# A nanobody against an AraC/XylS-type helix-turn-helix domain

The binder covered a patch formed by the start of the target's chain and a later stretch where helix gives way to loop, a surface of aromatic and aliphatic side chains mixed with a few charged ones. The target was an AraC/XylS-type helix-turn-helix protein from Bacillota, possibly just one domain of it, and the binder was a nanobody. All structures and binding effects described here were predicted by computation, and none were measured.

Target sequence: MLGEAVYIIQNQYSENLTLDDVARQVFISPYYLSHLFREELGVTFLEYLTRIRMEEAKRLLCDRSLTILDISARVGYEDPSYFSKVFKKNTGVSPNQYRK

Starting nanobody: QVQLVESGGRLVQTGGSLRLSCAASGDTSSILRIGWFRQAPGKEREFVAAIGVSDGATYYADSVAGRFTISRDNAKNTVALQMNSLKPEDTAIYYCAALVRLSSVGFGEYWGQGTQVTVSS

The predicted pose of the binder on its target:
Amino acid sequence: MLGEAVYIIQNQYSENLTLDDVARQVFISPYYLSHLFREELGVTFLEYLTRIRMEEAKRLLCDRSLTILDISARVGYEDPSYFSKVFKKNTGVSPNQYRK
Amino acid sequence: QVQLVESGGRLVQTGGSLRLSCAASGDTSSILRIGWFRQAPGKEREFVAAIGVSDGATYYADSVAGRFTISRDNAKNTVALQMNSLKPEDTAIYYCAALVRLSSVGFGEYWGQGTQVTVSS
Repeated sequence: MLGEAVYIIQNQYSENLTLDDVARQVFISPYYLSHLFREELGVTFLEYLTRIRMEEAKRLLCDRSLTILDISARVGYEDPSYFSKVFKKNTGVSPNQYRK
Repeated sequence: QVQLVESGGRLVQTGGSLRLSCAASGDTSSILRIGWFRQAPGKEREFVAAIGVSDGATYYADSVAGRFTISRDNAKNTVALQMNSLKPEDTAIYYCAALVRLSSVGFGEYWGQGTQVTVSS
């Protein structure tokens, strides 16, 4: 069950993905899926999704041909300013500082 | 490919009961879960209940827990939804759906045509 949800997140993190969307795709209630994330992974769905997005952002930042705008969009953020704020919160530095 | 055919939707009074049935056919060996979703007029399709093919585990939306029971007849490849204590809010088109494994890590969905349930006051 949790493995199916994790698979969906790993393949759809770049989209506007919600807890309800994932729960629907694995045929369970959003309440039960939320419970699974807290009990088995110790994090919320949003925290897990953010982790996946930040891991990919770090990888993409190694490619200097990609702008911060490009990377933001590829990892699922419409607003690059918001992306930079989330990235700094999760890594301690801005995306531009990270790629130095 | 999986085909799903729902039956049993009709008009019932508030407080009444109704049993929906879903017959699965075709390549059913790859089915992980079979369940029911519903869509009321002007609303998004929502999860109702599901049952796991291999483990028999059942899952219910909070809005139907305690009133609806999902069950499976392995011999006939059918899934039933027993709906008790029906309310006007249960009025919707009910869809049978199957979650299937397509590859070692991939999966897909098959959907029936839907059956109308109407609960009158």

Residues are numbered sequentially along each chain, without an antibody numbering scheme. On the target, E4, Y7, R24, Q25, V26 and Y32 lay in helices, while M1, F27, I28 and S29 lay in loops. In the starting model, the target's F27 was surrounded by binder residues from all three CDR loops and from the framework, including F37, F47 and A50. Each round made one change to the running best, which at first was the starting nanobody.

## CDR1 and CDR2

In round 1, L32I in CDR1 scored about level with the running best and was not kept. The binder's leucine had only grazed the target's E4, and isoleucine did the same. Moving a branch within a side chain so loosely engaged probably gave the interface little to gain or lose.

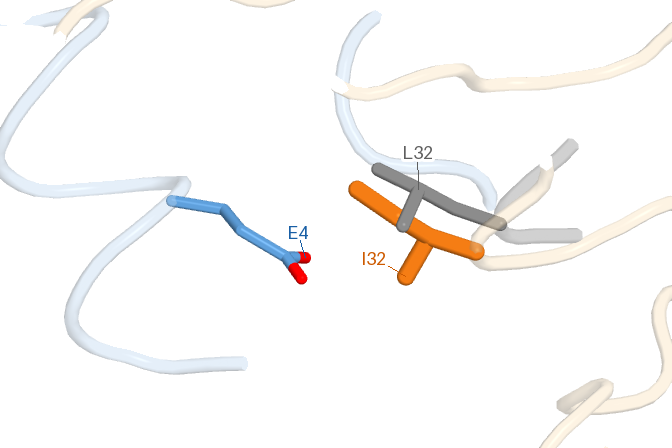
The binder's L32I change beside the target's E4, with the old side chain in gray, the new one in orange and the target in blue. Each close-up shows one of several predicted models, with close polar atoms joined by dashes; the text counts only contacts that most of the models share.

Round 2 tried Y59W in CDR2, which the calculation neither favored nor disfavored, so tyrosine stayed. Both rings lay against the target's M1, I28 and Y32. This largely hydrophobic patch evidently had room for tryptophan, but the larger ring found no new partner.

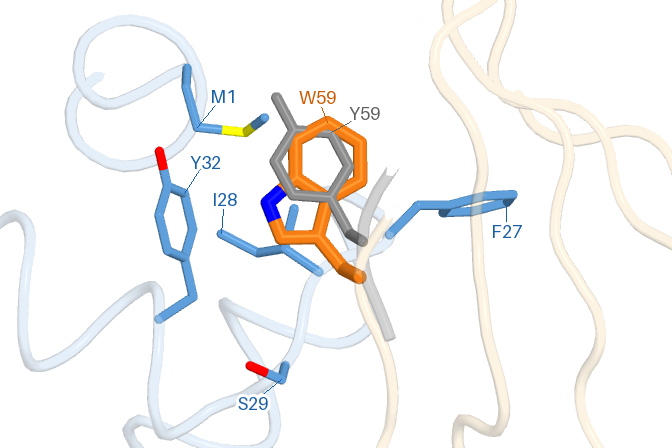
Y59W shown with the target's M1, F27, I28, S29 and Y32.

The CDR1 change R33V, in round 3, scored far below the running best and was discarded. Arginine had rested against the target's M1 and F27, formed a salt bridge with E4 and donated a hydrogen bond to the backbone of V26. With valine, the complex could not be modelled reliably. A short, nonpolar side chain can supply neither polar interaction, which may explain the loss.

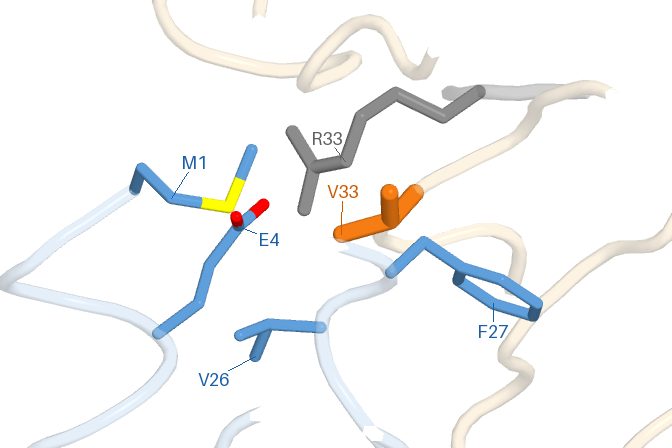
R33V shown with the target's M1, E4, V26 and F27.

## Around the target's F27 and Y7

L99I, made in CDR3 in round 4, was expected to reduce affinity sharply and was dropped. Leucine had sat against the target's V26 and F27, whereas the isoleucine variant had no dependable placement on the target. The two residues are equal in size and similarly hydrophobic, so shape was the likely issue. Isoleucine branches right beside the backbone, where it may have crowded its neighbors or altered the loop.

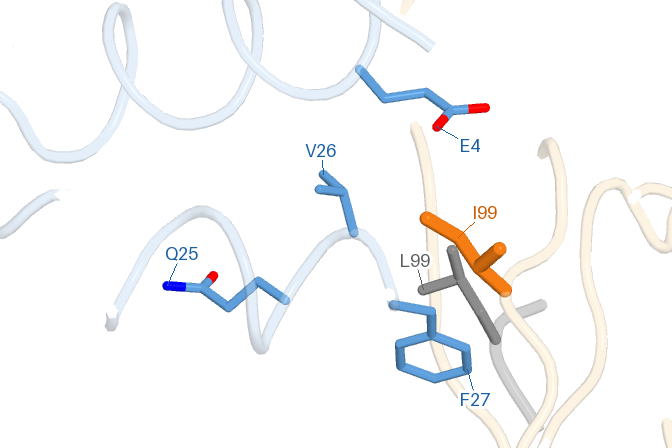
L99I shown with the target's E4, Q25, V26 and F27.

Round 5 introduced G35M in CDR1, and the calculation strongly disfavored it, so glycine remained. The glycine had made only glancing contact with the target's F27, and the methionine variant yielded no trustworthy binding arrangement. One reading is that the absence of a side chain left room for the target's ring. A residue can matter for the space it leaves open.

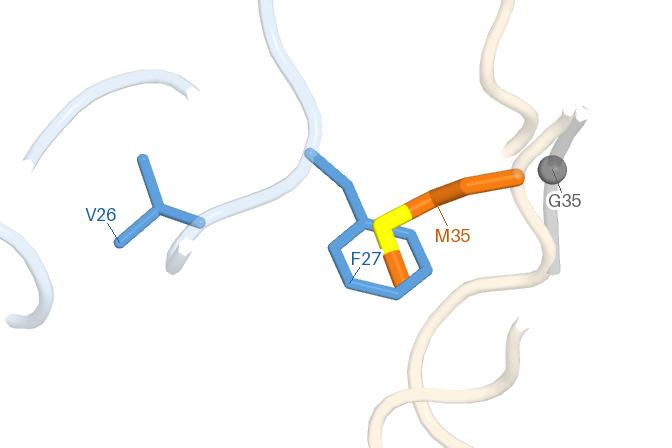
G35M laid onto the earlier design's pose, with the target's V26 and F27.

With V105Y in CDR3, round 6 scored about the same as the running best, which stayed in place. The binder's valine had hydrogen-bonded to the target's Y7 through its backbone. Tyrosine kept that bond, as a backbone interaction allows, and also brought its side chain against Y7. The contacts do not explain why this addition earned nothing.

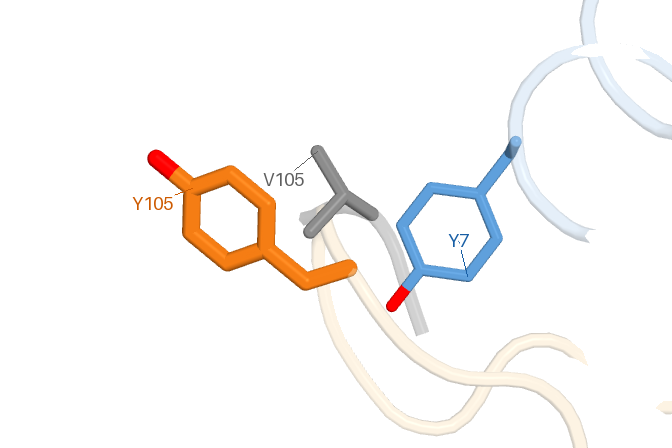
V105Y shown with the target's Y7.

## The positions facing the target's M1

Round 7 returned to CDR1 with R33Y, which was expected to hurt badly and was not adopted. Arginine's links to the target's M1, E4, V26 and F27 gave way to an uncertain model of the complex. Tyrosine is large and can donate a hydrogen bond, but it is rigid and uncharged. Bulk and a polar tip therefore seemed insufficient to replace a flexible, positive side chain beside E4.

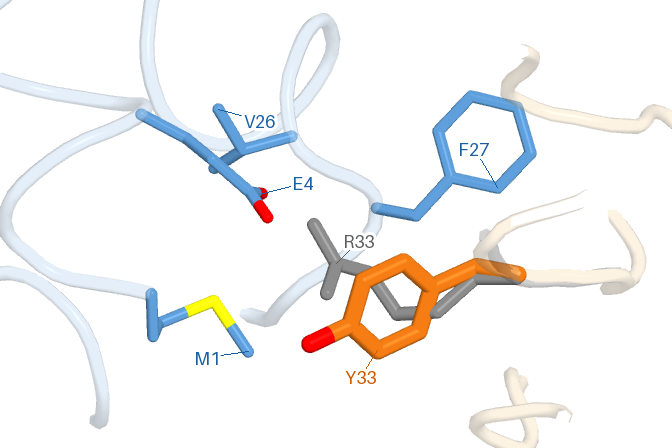
R33Y laid onto the earlier design's pose, with the target's M1, E4, V26 and F27.

In round 8, the CDR2 change Y59L scored below the running best and was set aside. Tyrosine had covered the target's M1, I28 and Y32, while the leucine variant could not be positioned with confidence. Since tryptophan had been tolerated, the patch appeared to prefer a broad aromatic face to a smaller, branched hydrocarbon.

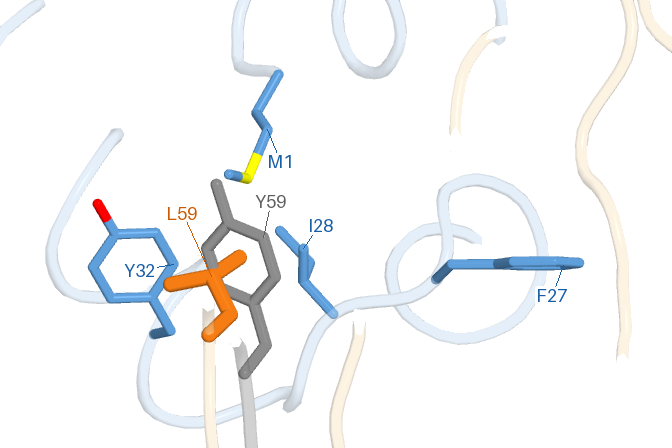
Y59L shown with the target's M1, F27, I28 and Y32.

The calculation heavily disfavored R33I in round 9, and arginine was retained. Again no reliable complex emerged. Isoleucine offered more nonpolar surface than valine for the target's M1 and F27, but nothing for the charge of E4 or the backbone of V26. The valine, tyrosine and isoleucine results together pointed to arginine's combination of reach, charge and hydrogen bonding, without separating those properties.

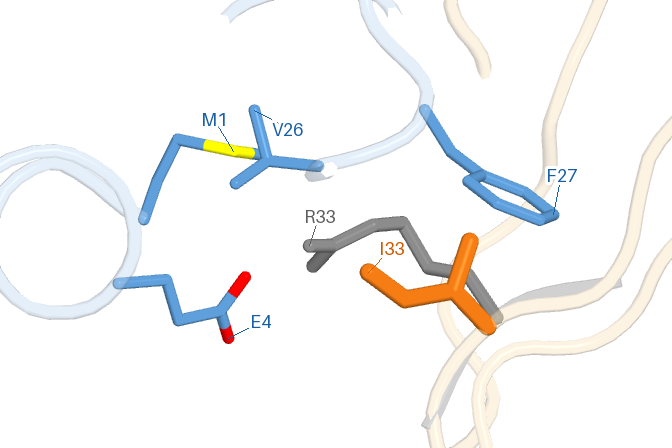
R33I laid onto the earlier design's pose, with the target's M1, E4, V26 and F27.

## Along the target's V26, F27 and I28

Round 10 made L99F in CDR3, which was expected to enhance affinity and became the running best. Phenylalanine kept leucine's contacts with the target's V26 and F27 and extended to E4. Like leucine, and unlike isoleucine, it is unbranched at the first side-chain carbon, so it plausibly fitted the same space while covering more surface. Elsewhere, the backbone hydrogen bond from the binder's V105 to the target's Y7 disappeared, suggesting that this bond was dispensable.

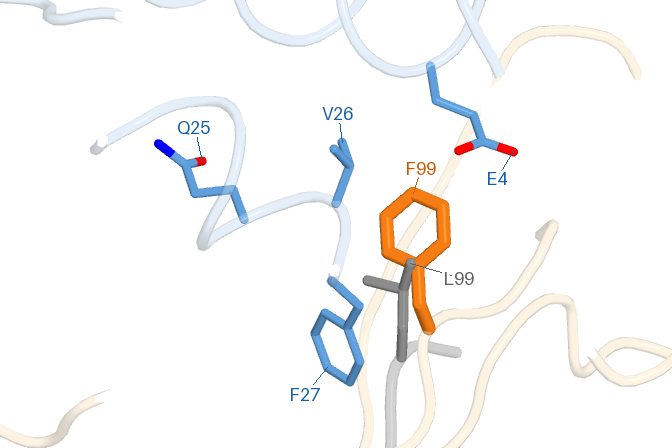
L99F shown with the target's E4, Q25, V26 and F27.

A97I, the CDR3 change of round 11, scored far below the new running best and was not carried forward. Alanine's methyl group had touched the target's F27, and with isoleucine the binding geometry became uncertain. As at the binder's position 35, a larger side chain may have taken up room that the target's ring needed.

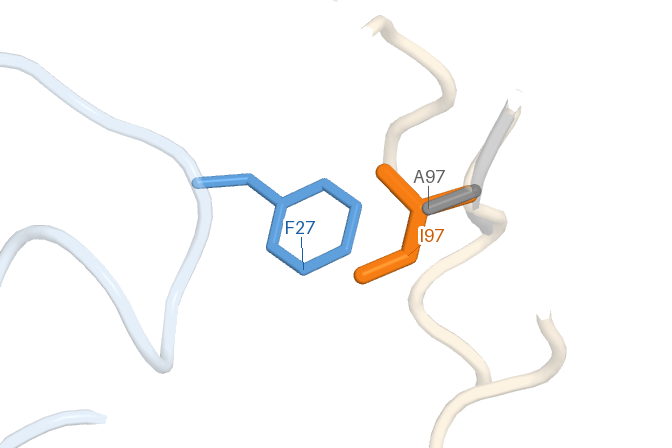
A97I laid onto the earlier design's pose, with the target's F27.

In round 12, Y59F in CDR2 was favored by the calculation and joined L99F in the running best. By then the binder's tyrosine contacted the target's I28 and Y32 but no longer M1, and phenylalanine reached all three. Losing the hydroxyl may have let the ring settle better on this hydrophobic patch. That reading fitted the tolerated tryptophan and the disfavored leucine, although both had been tried before L99F was present.

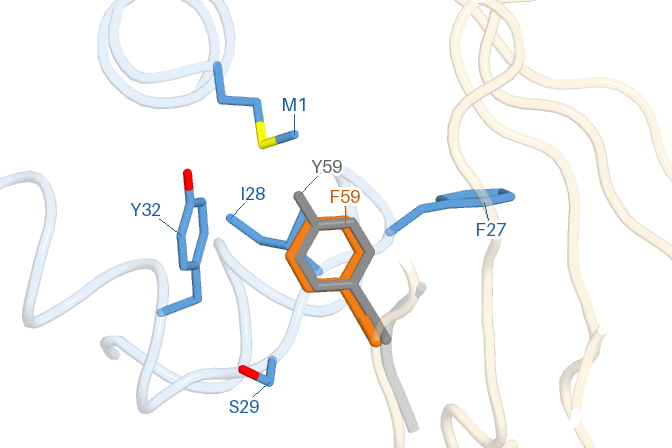
Y59F shown with the target's M1, F27, I28, S29 and Y32.

Round 13 brought E109T in CDR3, which scored above the running best and was carried forward with L99F and Y59F. The glutamate had by this stage only skimmed the target's F27, whereas threonine sat properly against it. A compact, uncharged residue with a methyl group plausibly suited the ring better than a long acidic one. Whether the gain came from closer contact or from removing the charge remained open.

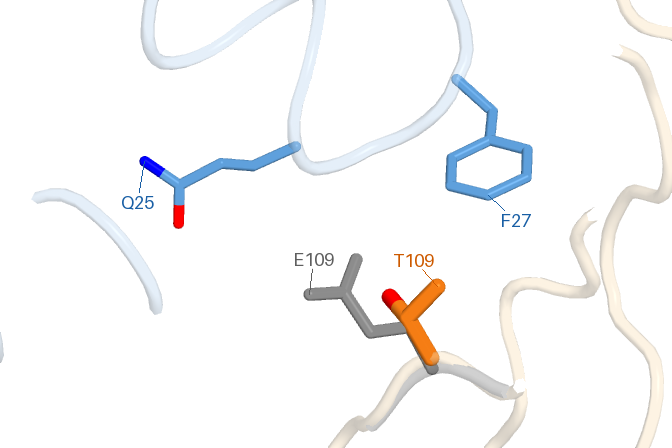
E109T shown with the target's Q25 and F27.

## CDR3 beside the target's E4

F107Y in round 14 was expected neither to help nor to hurt, and phenylalanine stayed. Either ring on the binder lay against the target's E4 and Y7. The added hydroxyl made no new hydrogen bond to the target, so the shared aromatic ring probably did the work.

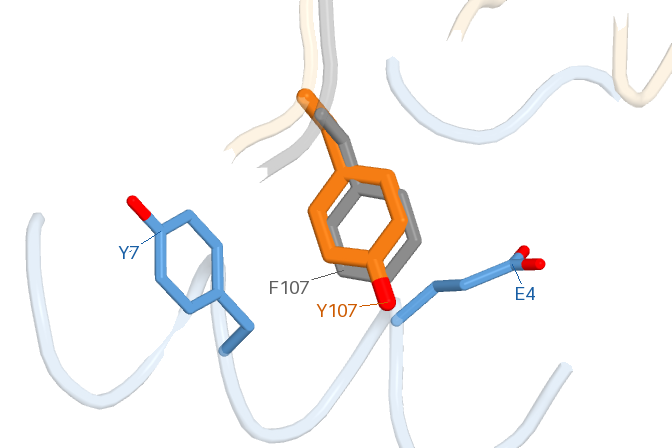
F107Y shown with the target's E4 and Y7.

Round 15 tried F99L, which was expected to reduce affinity, so the running best kept its phenylalanine. The ring now contacted the target's E4, Q25, V26 and F27, while leucine reached only V26 and F27. This reversal of round 10 suggested that the wider coverage still mattered with Y59F and E109T in place.

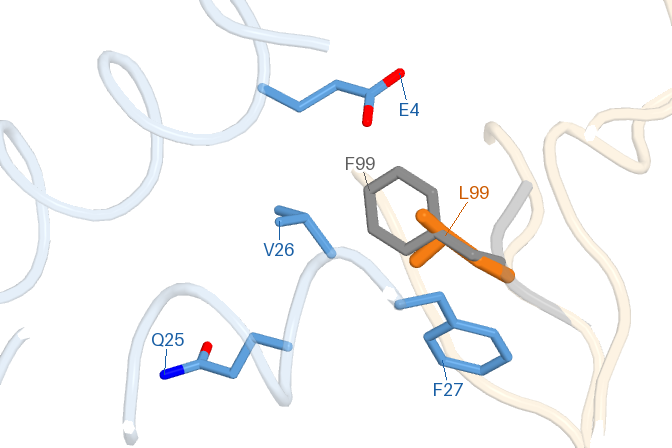
F99L shown with the target's E4, Q25, V26 and F27.

In round 16, F107V scored below the running best and was not kept. Valine held on to the target's Y7 but lost the contact with E4. Given that tyrosine had been tolerated, the position seemed to need a side chain large enough to span both residues.

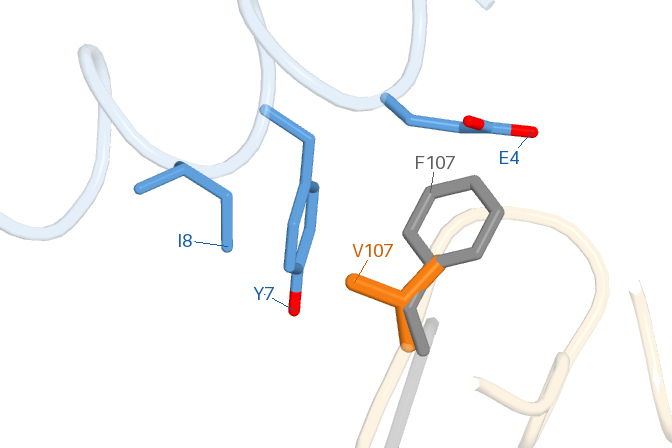
F107V shown with the target's E4, Y7 and I8.

## The whole interface

The best design overall was the one reached in round 13, carrying Y59F, L99F and E109T. It scored far above the starting nanobody, although its predicted interface was only moderately confident.

Final nanobody: QVQLVESGGRLVQTGGSLRLSCAASGDTSSILRIGWFRQAPGKEREFVAAIGVSDGATFYADSVAGRFTISRDNAKNTVALQMNSLKPEDTAIYYCAAFVRLSSVGFGTYWGQGTQVTVSS

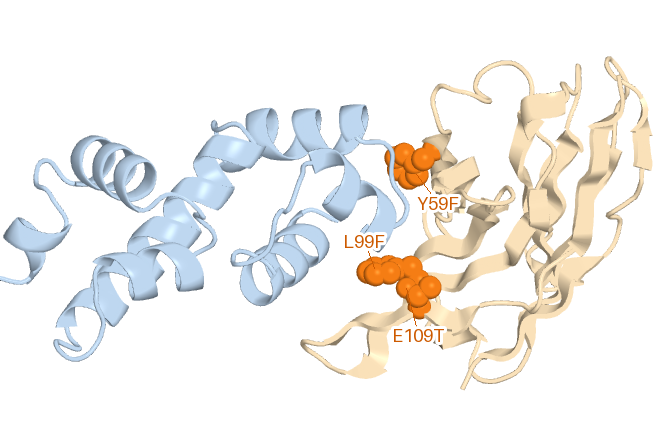
The whole final complex, with the target in pale blue, the binder in pale orange and the side chains that differ from the start as orange spheres.

## What this target wants from a binder

The predictions favored a close-fitting pocket around the target's F27, lined by the binder's R33, F37, F47, A50, A97, F99 and T109. Of these, F37, F47 and A50 were never varied, so their preferences remained unknown. Arginine at binder position 33 stood well above every replacement tried, probably because it paired with the target's E4 and bonded to the backbone of V26. Small residues were favored at binder positions 35 and 97, and threonine over glutamate at 109.

Aromatic side chains were favored at the binder positions that spanned several target residues: phenylalanine at 99 across E4, Q25, V26 and F27, phenylalanine at 59 across M1, I28 and Y32, and phenylalanine or tyrosine at 107 across E4 and Y7. Binder positions 32 and 105 were indifferent to the single change tried at each. The calculation argued against replacing R33 with uncharged residues, adding bulk at 35 or 97, placing isoleucine at 99, and trading any of those aromatic rings for a smaller aliphatic side chain.